Side-chain replacements in a minibinder against a PilZ domain protein

How can a small helical protein cover exposed nonpolar side chains while also satisfying the charges and backbone groups around them? That is the problem posed by this site on a PilZ domain-containing protein from Alphaproteobacteria, where any polar group that gives up water needs a new partner. All structures and binding outcomes here are computed estimates, and none has been tested by experiment.

Target sequence: MRKIDTNKANYVGLDQRLSPRSDVYCRLPFVLPDGRQEMCTCVNISADGLLMRYERGLEPGDLVIFRMPIVGRITAKVIWSLGGKTGVQFDRMIGVEDYLPMIRAMGARGDLN

Starting binder, 94 residues: SPLSESQWDRMAKIVDRIIEIAEKLGLSTSTLKELQEVVKNRGEPGAKERAQDYVVALSFYFSVIFSRQGGDEESQRLQQEMLNLFQLLKIILQ

This is the structural model for those sequences.
């Protein structure tokens, strides 16, 4: 059986499984609460949030802005940040028509520009 | 391995029911109709793999959406039926 070029990962959340997520494992540009632009590694994503590798200076409640393929700019709130990983919840649900193309673009291994 | 015509026919009926449920729940059906078209074009190279890609992604997407939504008991039963139907599609596509 052939798979899309994505990795599956365990559910986001400290010691808790929330919703399943698509494994994407790609680099994403995002904006920190202080306005600096950075890159993270998005580990997995769902219609309402993502898990990333990035921990520098993020606290629960902080707002960040991602530049997503297809979706464009989306604001997210930090839910937790621990051990070099950060879980965030988007300020809206991504619609299905954008979600599938977004996952395909992210799974194509880093053509996010 | 290729799917039999009987397996494709079963998938077509399942996808039809999924679309009917989505309409009852007020959900967008455009991407579900893309899957329906893939099933209709079963003879094309890679049709099984394309159907697998849609089914996996859509099953996951709707599982997330439904986990966030409330609703009356009727809506929740329809949501669960839709998720079960995606599971049946996954089984056929194995």

Each mutant is made from the baseline, the best design so far, and compared with it. Target residues are always marked as such, and all others belong to the binder.

1. Problem: Y54 and A57, on binder helix 3, both rest against target L100. How does Y54H+A57R fare? Solution: It ranks far worse, and the model cannot place it reliably on the target. More polar side chains probably suit the leucine poorly, though neither replacement can be blamed alone.

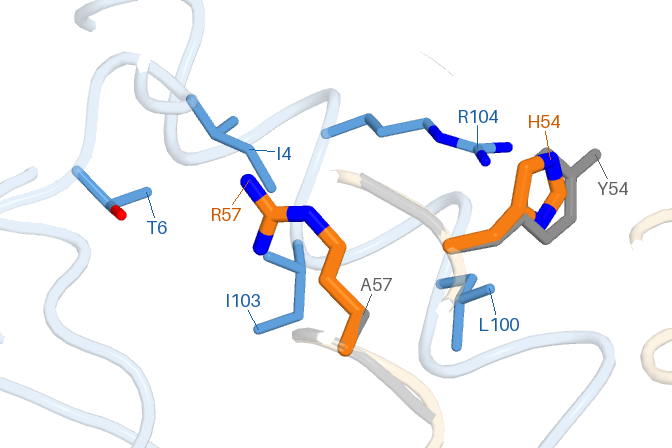
Y54H+A57R laid onto the baseline pose near target L100, I103 and R104, with old side chains gray, new ones orange and target residues blue. Throughout, dashed lines are the polar contacts of just the one model drawn; the text goes by what most predictions agree on, which may be fewer bonds.

2. Problem: S67, on helix 3, has no steady partner on the target. What does S67Q do? Solution: Predicted binding is about the same, so the baseline stays. The binder shifts and T31 meets target L100, but Q67 also lacks a partner, which may be why it matters little.

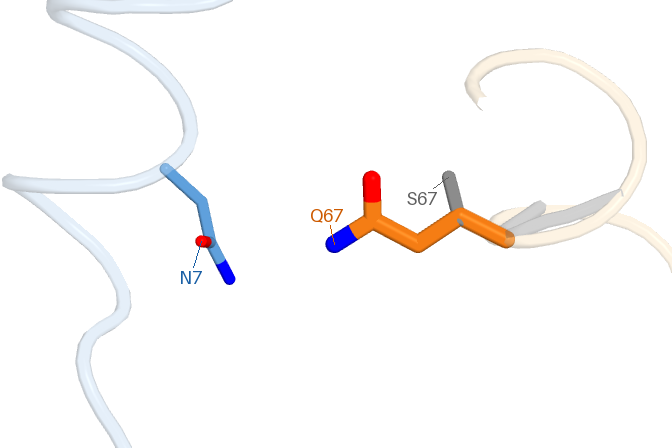
S67Q near target N7, with the old binder laid onto the new pose.

3. Problem: On helix 2, T31 touches target V96 and V38 makes no lasting contact. R68, on helix 3, forms a salt bridge with target D48 and lies against target M93. What follows from T31Y+V38I+R68S? Solution: The predicted loss is large, and no dependable binding arrangement emerges. Removing the salt bridge or crowding position 31 could each contribute.

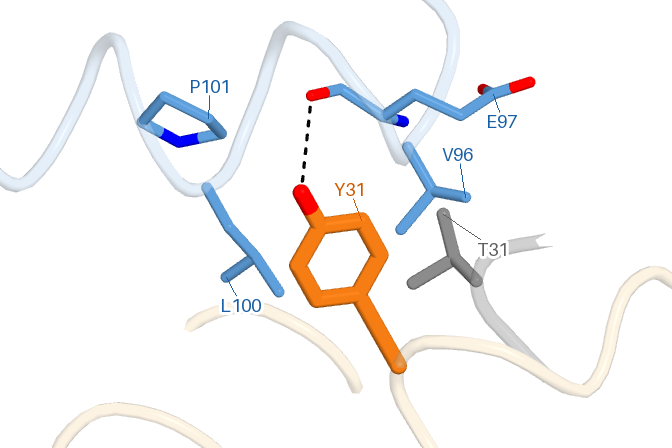
T31Y beside target V96, E97, L100 and P101.

4. Problem: Neither D53, on helix 3, nor the terminal Q94 steadily engages the target. Where does D53E+Q94R rank? Solution: It ranks better and becomes the baseline. In a shifted pose, E53 forms a salt bridge with target R104, while R94 has no regular partner. Glutamate's extra methylene plausibly supplies the needed reach, although the replacements are not separated here. The shift also brings R50 near the like charge of target R104.

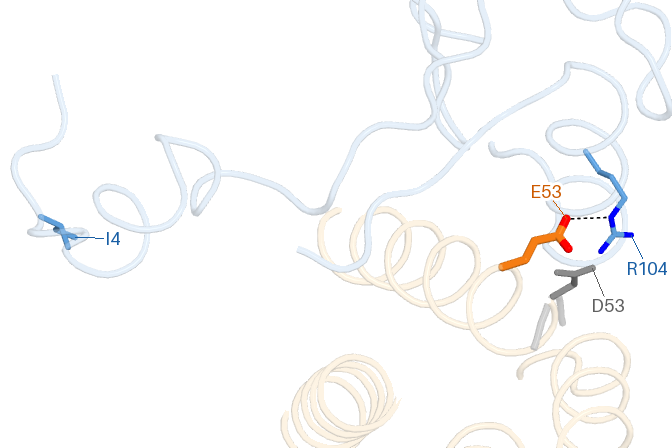
D53E with target I4 and R104.

5. Problem: F60, on helix 3, lies against target S19 and S46. What is the effect of F60N? Solution: Predicted binding is far stronger, and N60 is carried forward. It touches target P20 and hydrogen-bonds to the backbone of target R21. Elsewhere, Q52 bonds to the backbone of target G110, E53 meets target L100, and S63 meets target P20. A small amide probably suits this polar loop better than a phenyl ring and lets the helix settle.

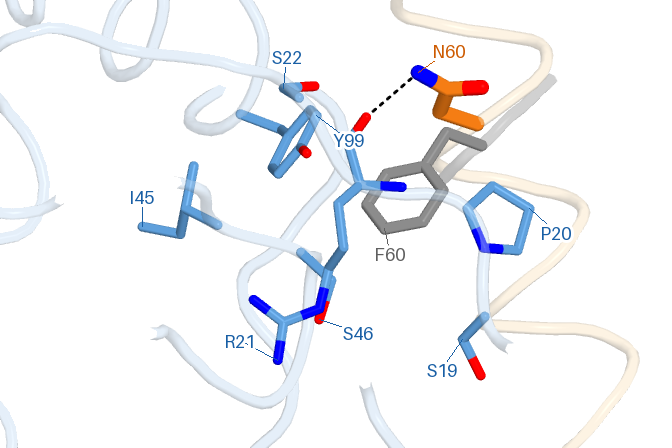
F60N among target S19, P20, R21, S22 and S46.

6. Problem: I65, on helix 3, contacts target M93. How does I65L compare? Solution: It outperforms the baseline in silico and takes its place. L65 keeps the same partner, while A57, Y61 and V64 gain contacts with target L100, M93 and D48, respectively, and F62 eases away from target V96. Moving the side-chain branch farther from the backbone may improve how the helix sits.

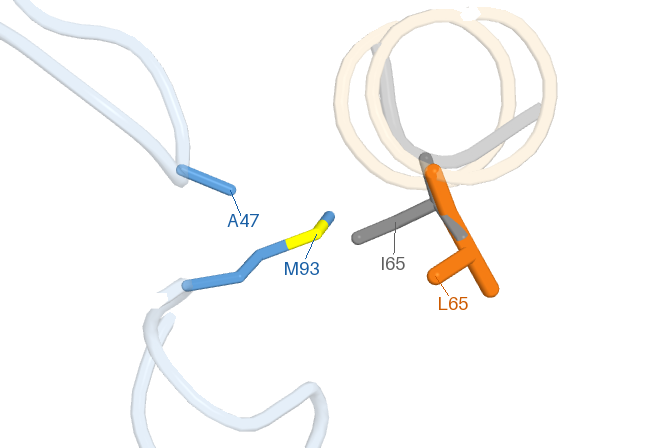
I65L next to target A47 and M93.

7. Problem: E53 pairs with target R104 and leans on target L100. What happens with E53Q? Solution: The mutant ranks worse, so glutamate stays. Q53 loses both contacts and only grazes target G110. Because the two side chains are similar in size, the missing charge is the likely cause.

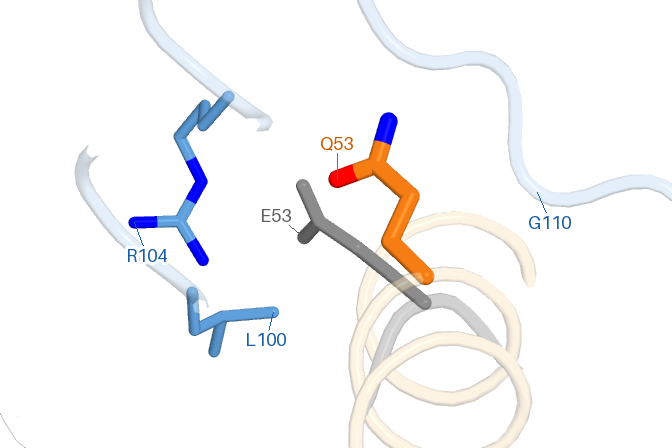
E53Q with target L100, R104 and G110.

8. Problem: Y61, on helix 3, nestles among target A47, M93, G95, V96 and Y99 and hydrogen-bonds to the backbone of target I94 and V96. How does Y61E fare? Solution: It is predicted to destabilize the complex severely, and no reliable pose is found. Glutamate presumably cannot fill the ring's space and would bring a charge into largely nonpolar surroundings.

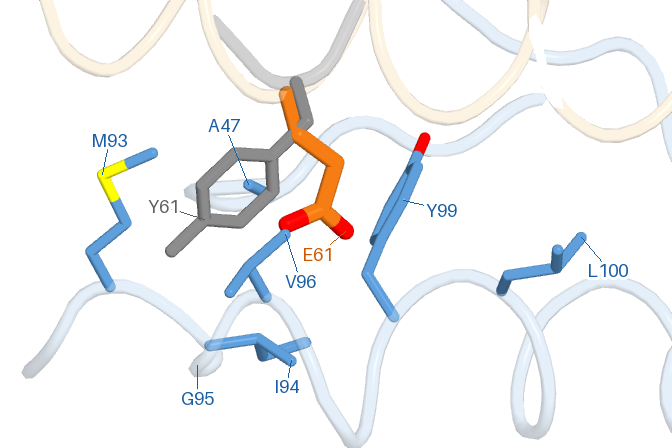
Y61E laid onto the baseline pose among target A47, M93, V96 and Y99.

9. Problem: Y61 occupies that pocket, L88 on helix 4 has no steady target contact, and R94 now touches target L112. What does Y61H+L88E+R94Q do? Solution: It underperforms in silico by a wide margin. H61 keeps both backbone bonds but loses target A47, and neither E88 nor Q94 engages the target. Q52 and V56 also let go of target G110. The smaller ring may fill the pocket less well, but the other replacements could share responsibility.

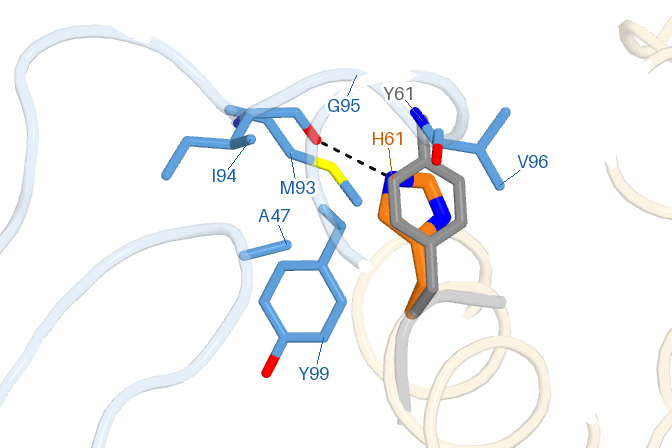
Y61H among target A47, M93, I94, V96 and Y99.

10. Problem: R50, on helix 3, lacks a steady partner, while Y61 fills its pocket and R94 touches target L112. Where does R50E+Y61W+R94Q rank? Solution: It is about level with the baseline and is not kept. E50 forms a salt bridge with target R104, and W61 preserves the pocket contacts except the hydrogen bond to target V96. Position 94 loses target L112, E53 loses target L100, and Q52 and V56 lose target G110. These gains and losses may cancel.

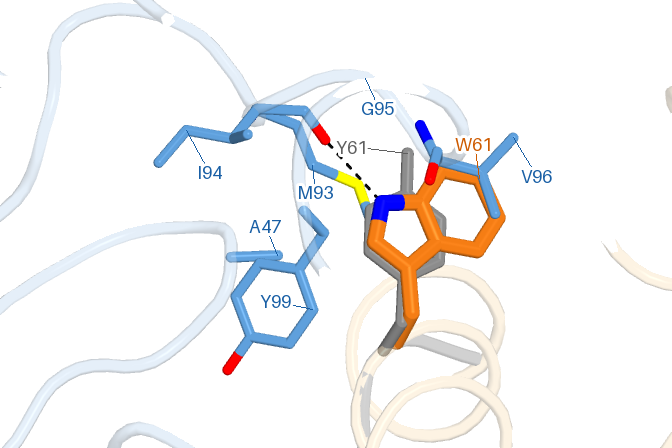
Y61W within target A47, M93, G95, V96 and Y99.

11. Problem: Y61 offers its pocket both a ring and a hydroxyl. What does Y61W do alone? Solution: Predicted binding is essentially unchanged, and the baseline stands. W61 touches the same residues and bonds to the backbone of target I94, though not target V96. Its broader ring may make up for the missing bond.

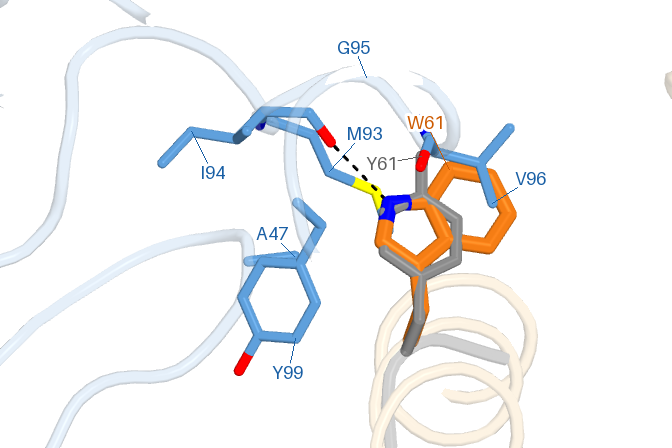
Y61W beside target M93, I94, G95 and V96.

12. Problem: Y54 contacts target L100, R68 engages target D48 and M93, and R94 contacts target L112. What comes of Y54F+R68M+R94Q? Solution: Predicted binding is far weaker. F54 and M68 keep their nonpolar partners, but the salt bridge to target D48 disappears, as do position 94's contact and the bond from Q52 to target G110. The lost charge pair is a likely contributor, though R68M is not tested alone.

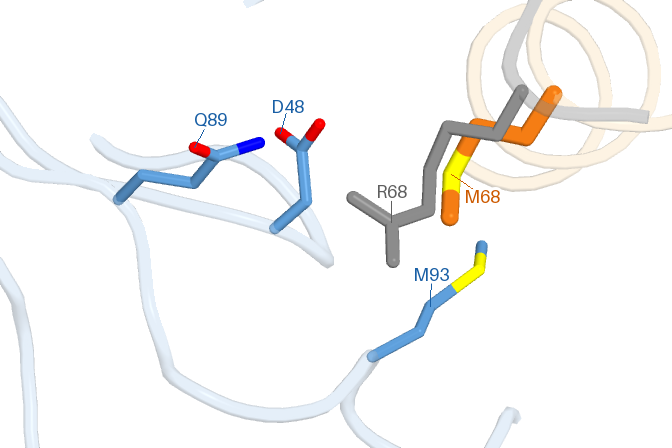
R68M with target D48, Q89 and M93.

13. Problem: R50 makes no lasting contact with the target. How does R50E compare by itself? Solution: There is no clear predicted gain or loss, so the baseline is unchanged. E50 only brushes target R104, suggesting that this opposite charge is too loosely paired to help alone.

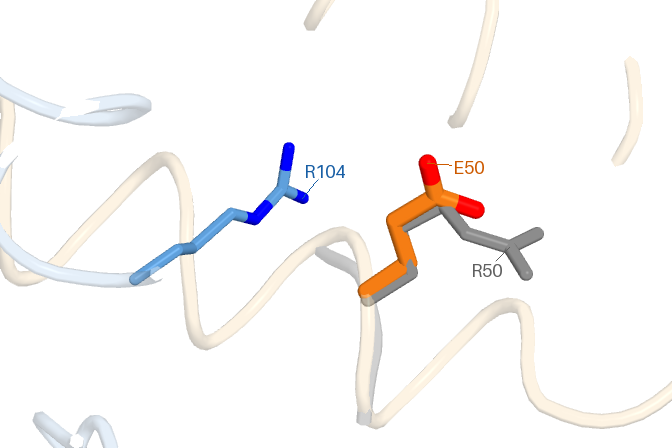
R50E near target R104.

14. Problem: E53 engages target L100 and R104, and R94 rests on target L112. What is the effect of E53Q+R94A? Solution: A large predicted loss results. Q53 barely reaches its former partners, A94 has none, and Q52 and V56 lose contacts with the target's G110 to L112 segment. The drop exceeds that of E53Q alone, hinting that R94 helps hold this segment, at least when E53 is absent.

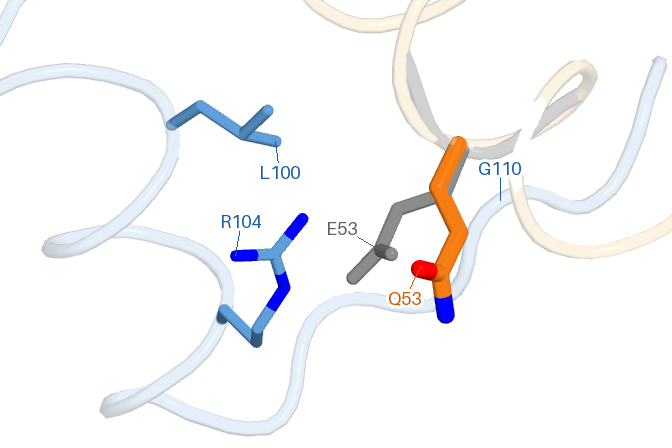
E53Q near target L100, R104 and G110.

15. Problem: T31 lightly touches target V96 and E97, and Y61 sits in its pocket. How does T31F+Y61W fare? Solution: It underperforms in silico. F31 presses against target V96, E97 and L100, while Y54 and L58 gain contacts with target R104 and L100, respectively. However, S28 and S30 lose their hydrogen bonds to target E97, Q52 loses its bond to target G110, and W61 misses target A47. Since Y61W alone is neutral, the bulk of F31 probably displaces useful contacts.

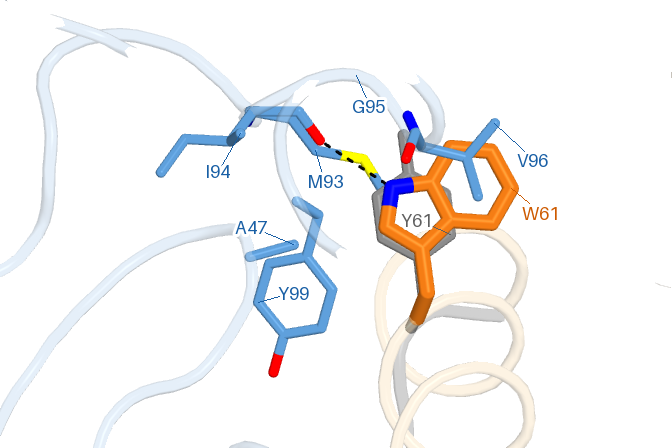
Y61W with target A47, M93, V96 and Y99.

16. Problem: V64, on helix 3, sits against target D48 and M93. What follows from V64N? Solution: The replacement is predicted to destabilize the complex. N64 hydrogen-bonds to target S19 and D48 and still touches target M93, and F62 gains target V96, but R68 slips off target M93. The new bonds may not repay the cost of stripping water from the amide.

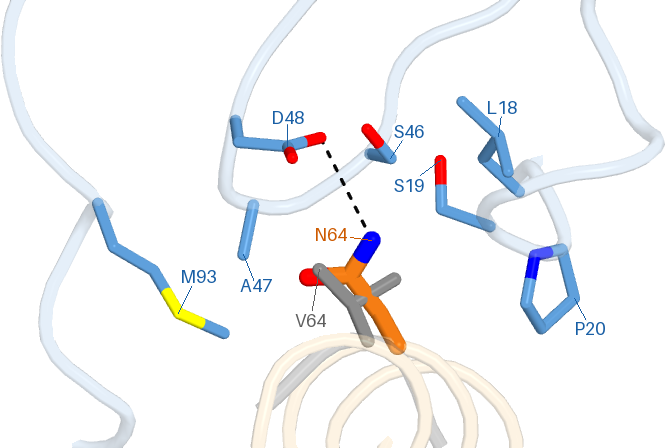
V64N among target S19, S46, D48 and M93.

17. Problem: R50 has no steady partner, Y61 fills its pocket, and neighboring F62 skims target V96. Where does R50E+Y61W+F62Y rank? Solution: It ranks better, and all three replacements enter the baseline. E50 pairs with target R104, W61 fills the pocket and bonds to target I94, and Y62 still only skims target V96. T31 gains target V96, while E53 loses target L100. R50E and Y61W are each neutral alone, so F62Y or the combination may be responsible, but the contacts do not settle which.

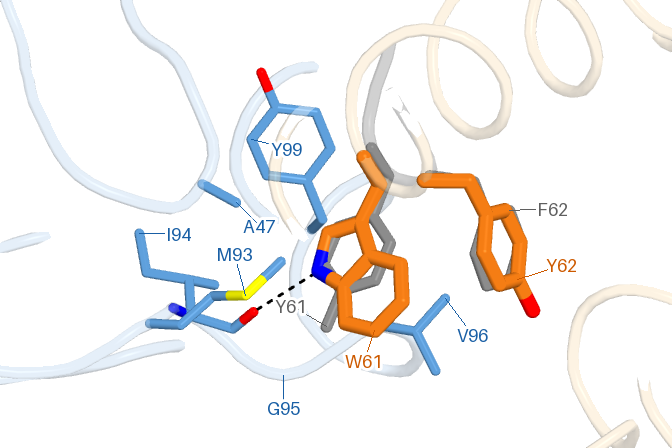
Y61W+F62Y beside target M93, I94, V96 and Y99.

18. Problem: A57 fits against target Y99 and L100, and L65 against target M93. What does A57Y+L65Y do? Solution: Predicted binding is much weaker. Y57 touches target S22, L100 and I103 but not target Y99, and Y65 stays on target M93. E53 adds packing against target R104, while R94 loses target L112. One or both rings may be too large for the helix to sit properly.

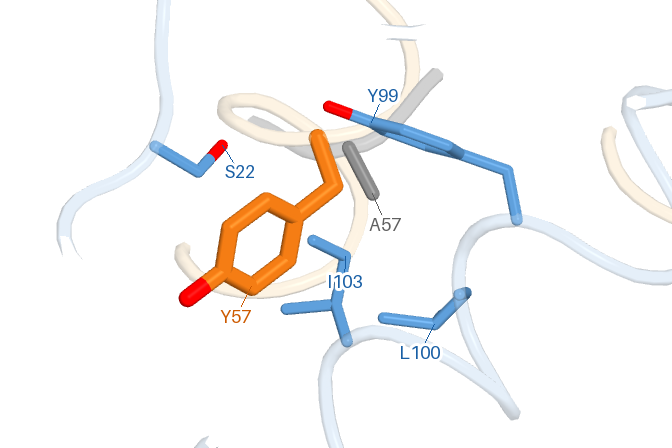
A57Y among target S22, Y99, L100 and I103.

19. Problem: A57 touches target Y99 and L100, V64 touches target A47, D48 and M93, and L65 also meets that methionine. How does A57D+V64S+L65I compare? Solution: It ranks far worse. D57 contacts target L100 and I103 and pairs with target R104, but E50 loses its own bridge. S64 makes only glancing contacts, I65 retains target M93, and W61 loses target A47 and M93. Looser nonpolar packing is a plausible cause, and L65I also reverses an earlier predicted gain.

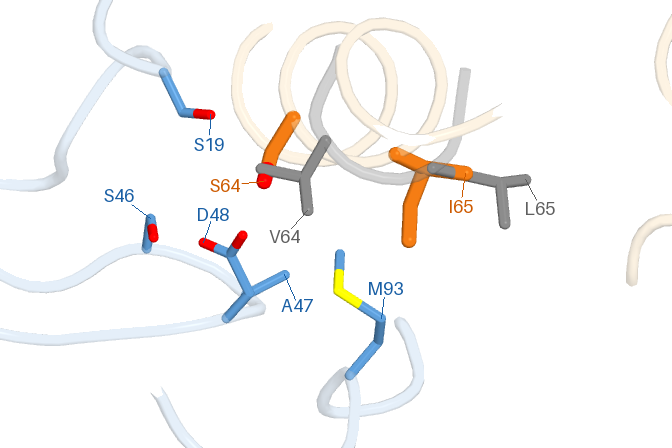
V64S+L65I with target S19, S46, A47, D48 and M93.

The best design overall is mutant 17, which carries R50E+D53E+F60N+Y61W+F62Y+I65L+Q94R. It ranks far better than the start, and its interface is modeled with confidence.

Final sequence: SPLSESQWDRMAKIVDRIIEIAEKLGLSTSTLKELQEVVKNRGEPGAKEEAQEYVVALSNWYSVLFSRQGGDEESQRLQQEMLNLFQLLKIILR

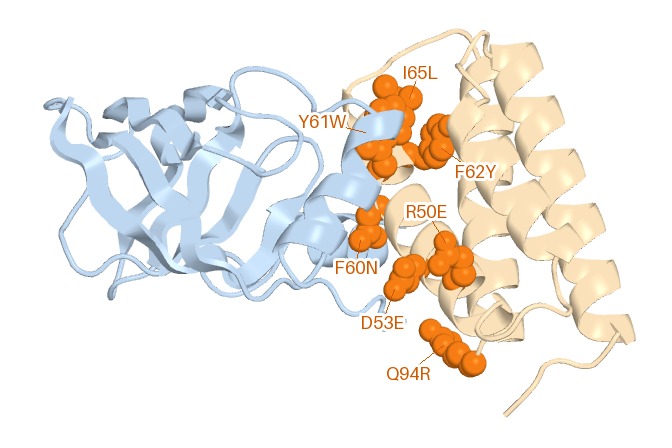
The whole final complex, with the target pale blue, the binder pale orange and side chains that differ from the start as orange spheres.

The predictions favor a binder whose helix 3 carries a closely fitted nonpolar center. Position 61 takes a large aromatic that can hydrogen-bond to the target backbone, with tyrosine and tryptophan about equal. Around it, the favored residues are a small A57 against target Y99 and L100, Y54 on target L100, and V64 and L65 over target M93.

At the edges, the predictions favor matched polar groups: N60 for the target's P20 to S22 loop, R68 for target D48, and E53 for target R104, with E50 as a second partner that brings no clear benefit alone. S28 and S30 hydrogen-bond to target E97, while Q52, V56, K90, L93 and R94 cover the target's G110 to L112 segment.

The models argue against glutamate at 61, phenylalanine at 60, isoleucine at 65, asparagine at 64 and neutral glutamine at 53. With less certainty, because the evidence comes from combined replacements, they also disfavor aromatics at 31, bulky or charged residues at 57, and removal of the positive charge at 68.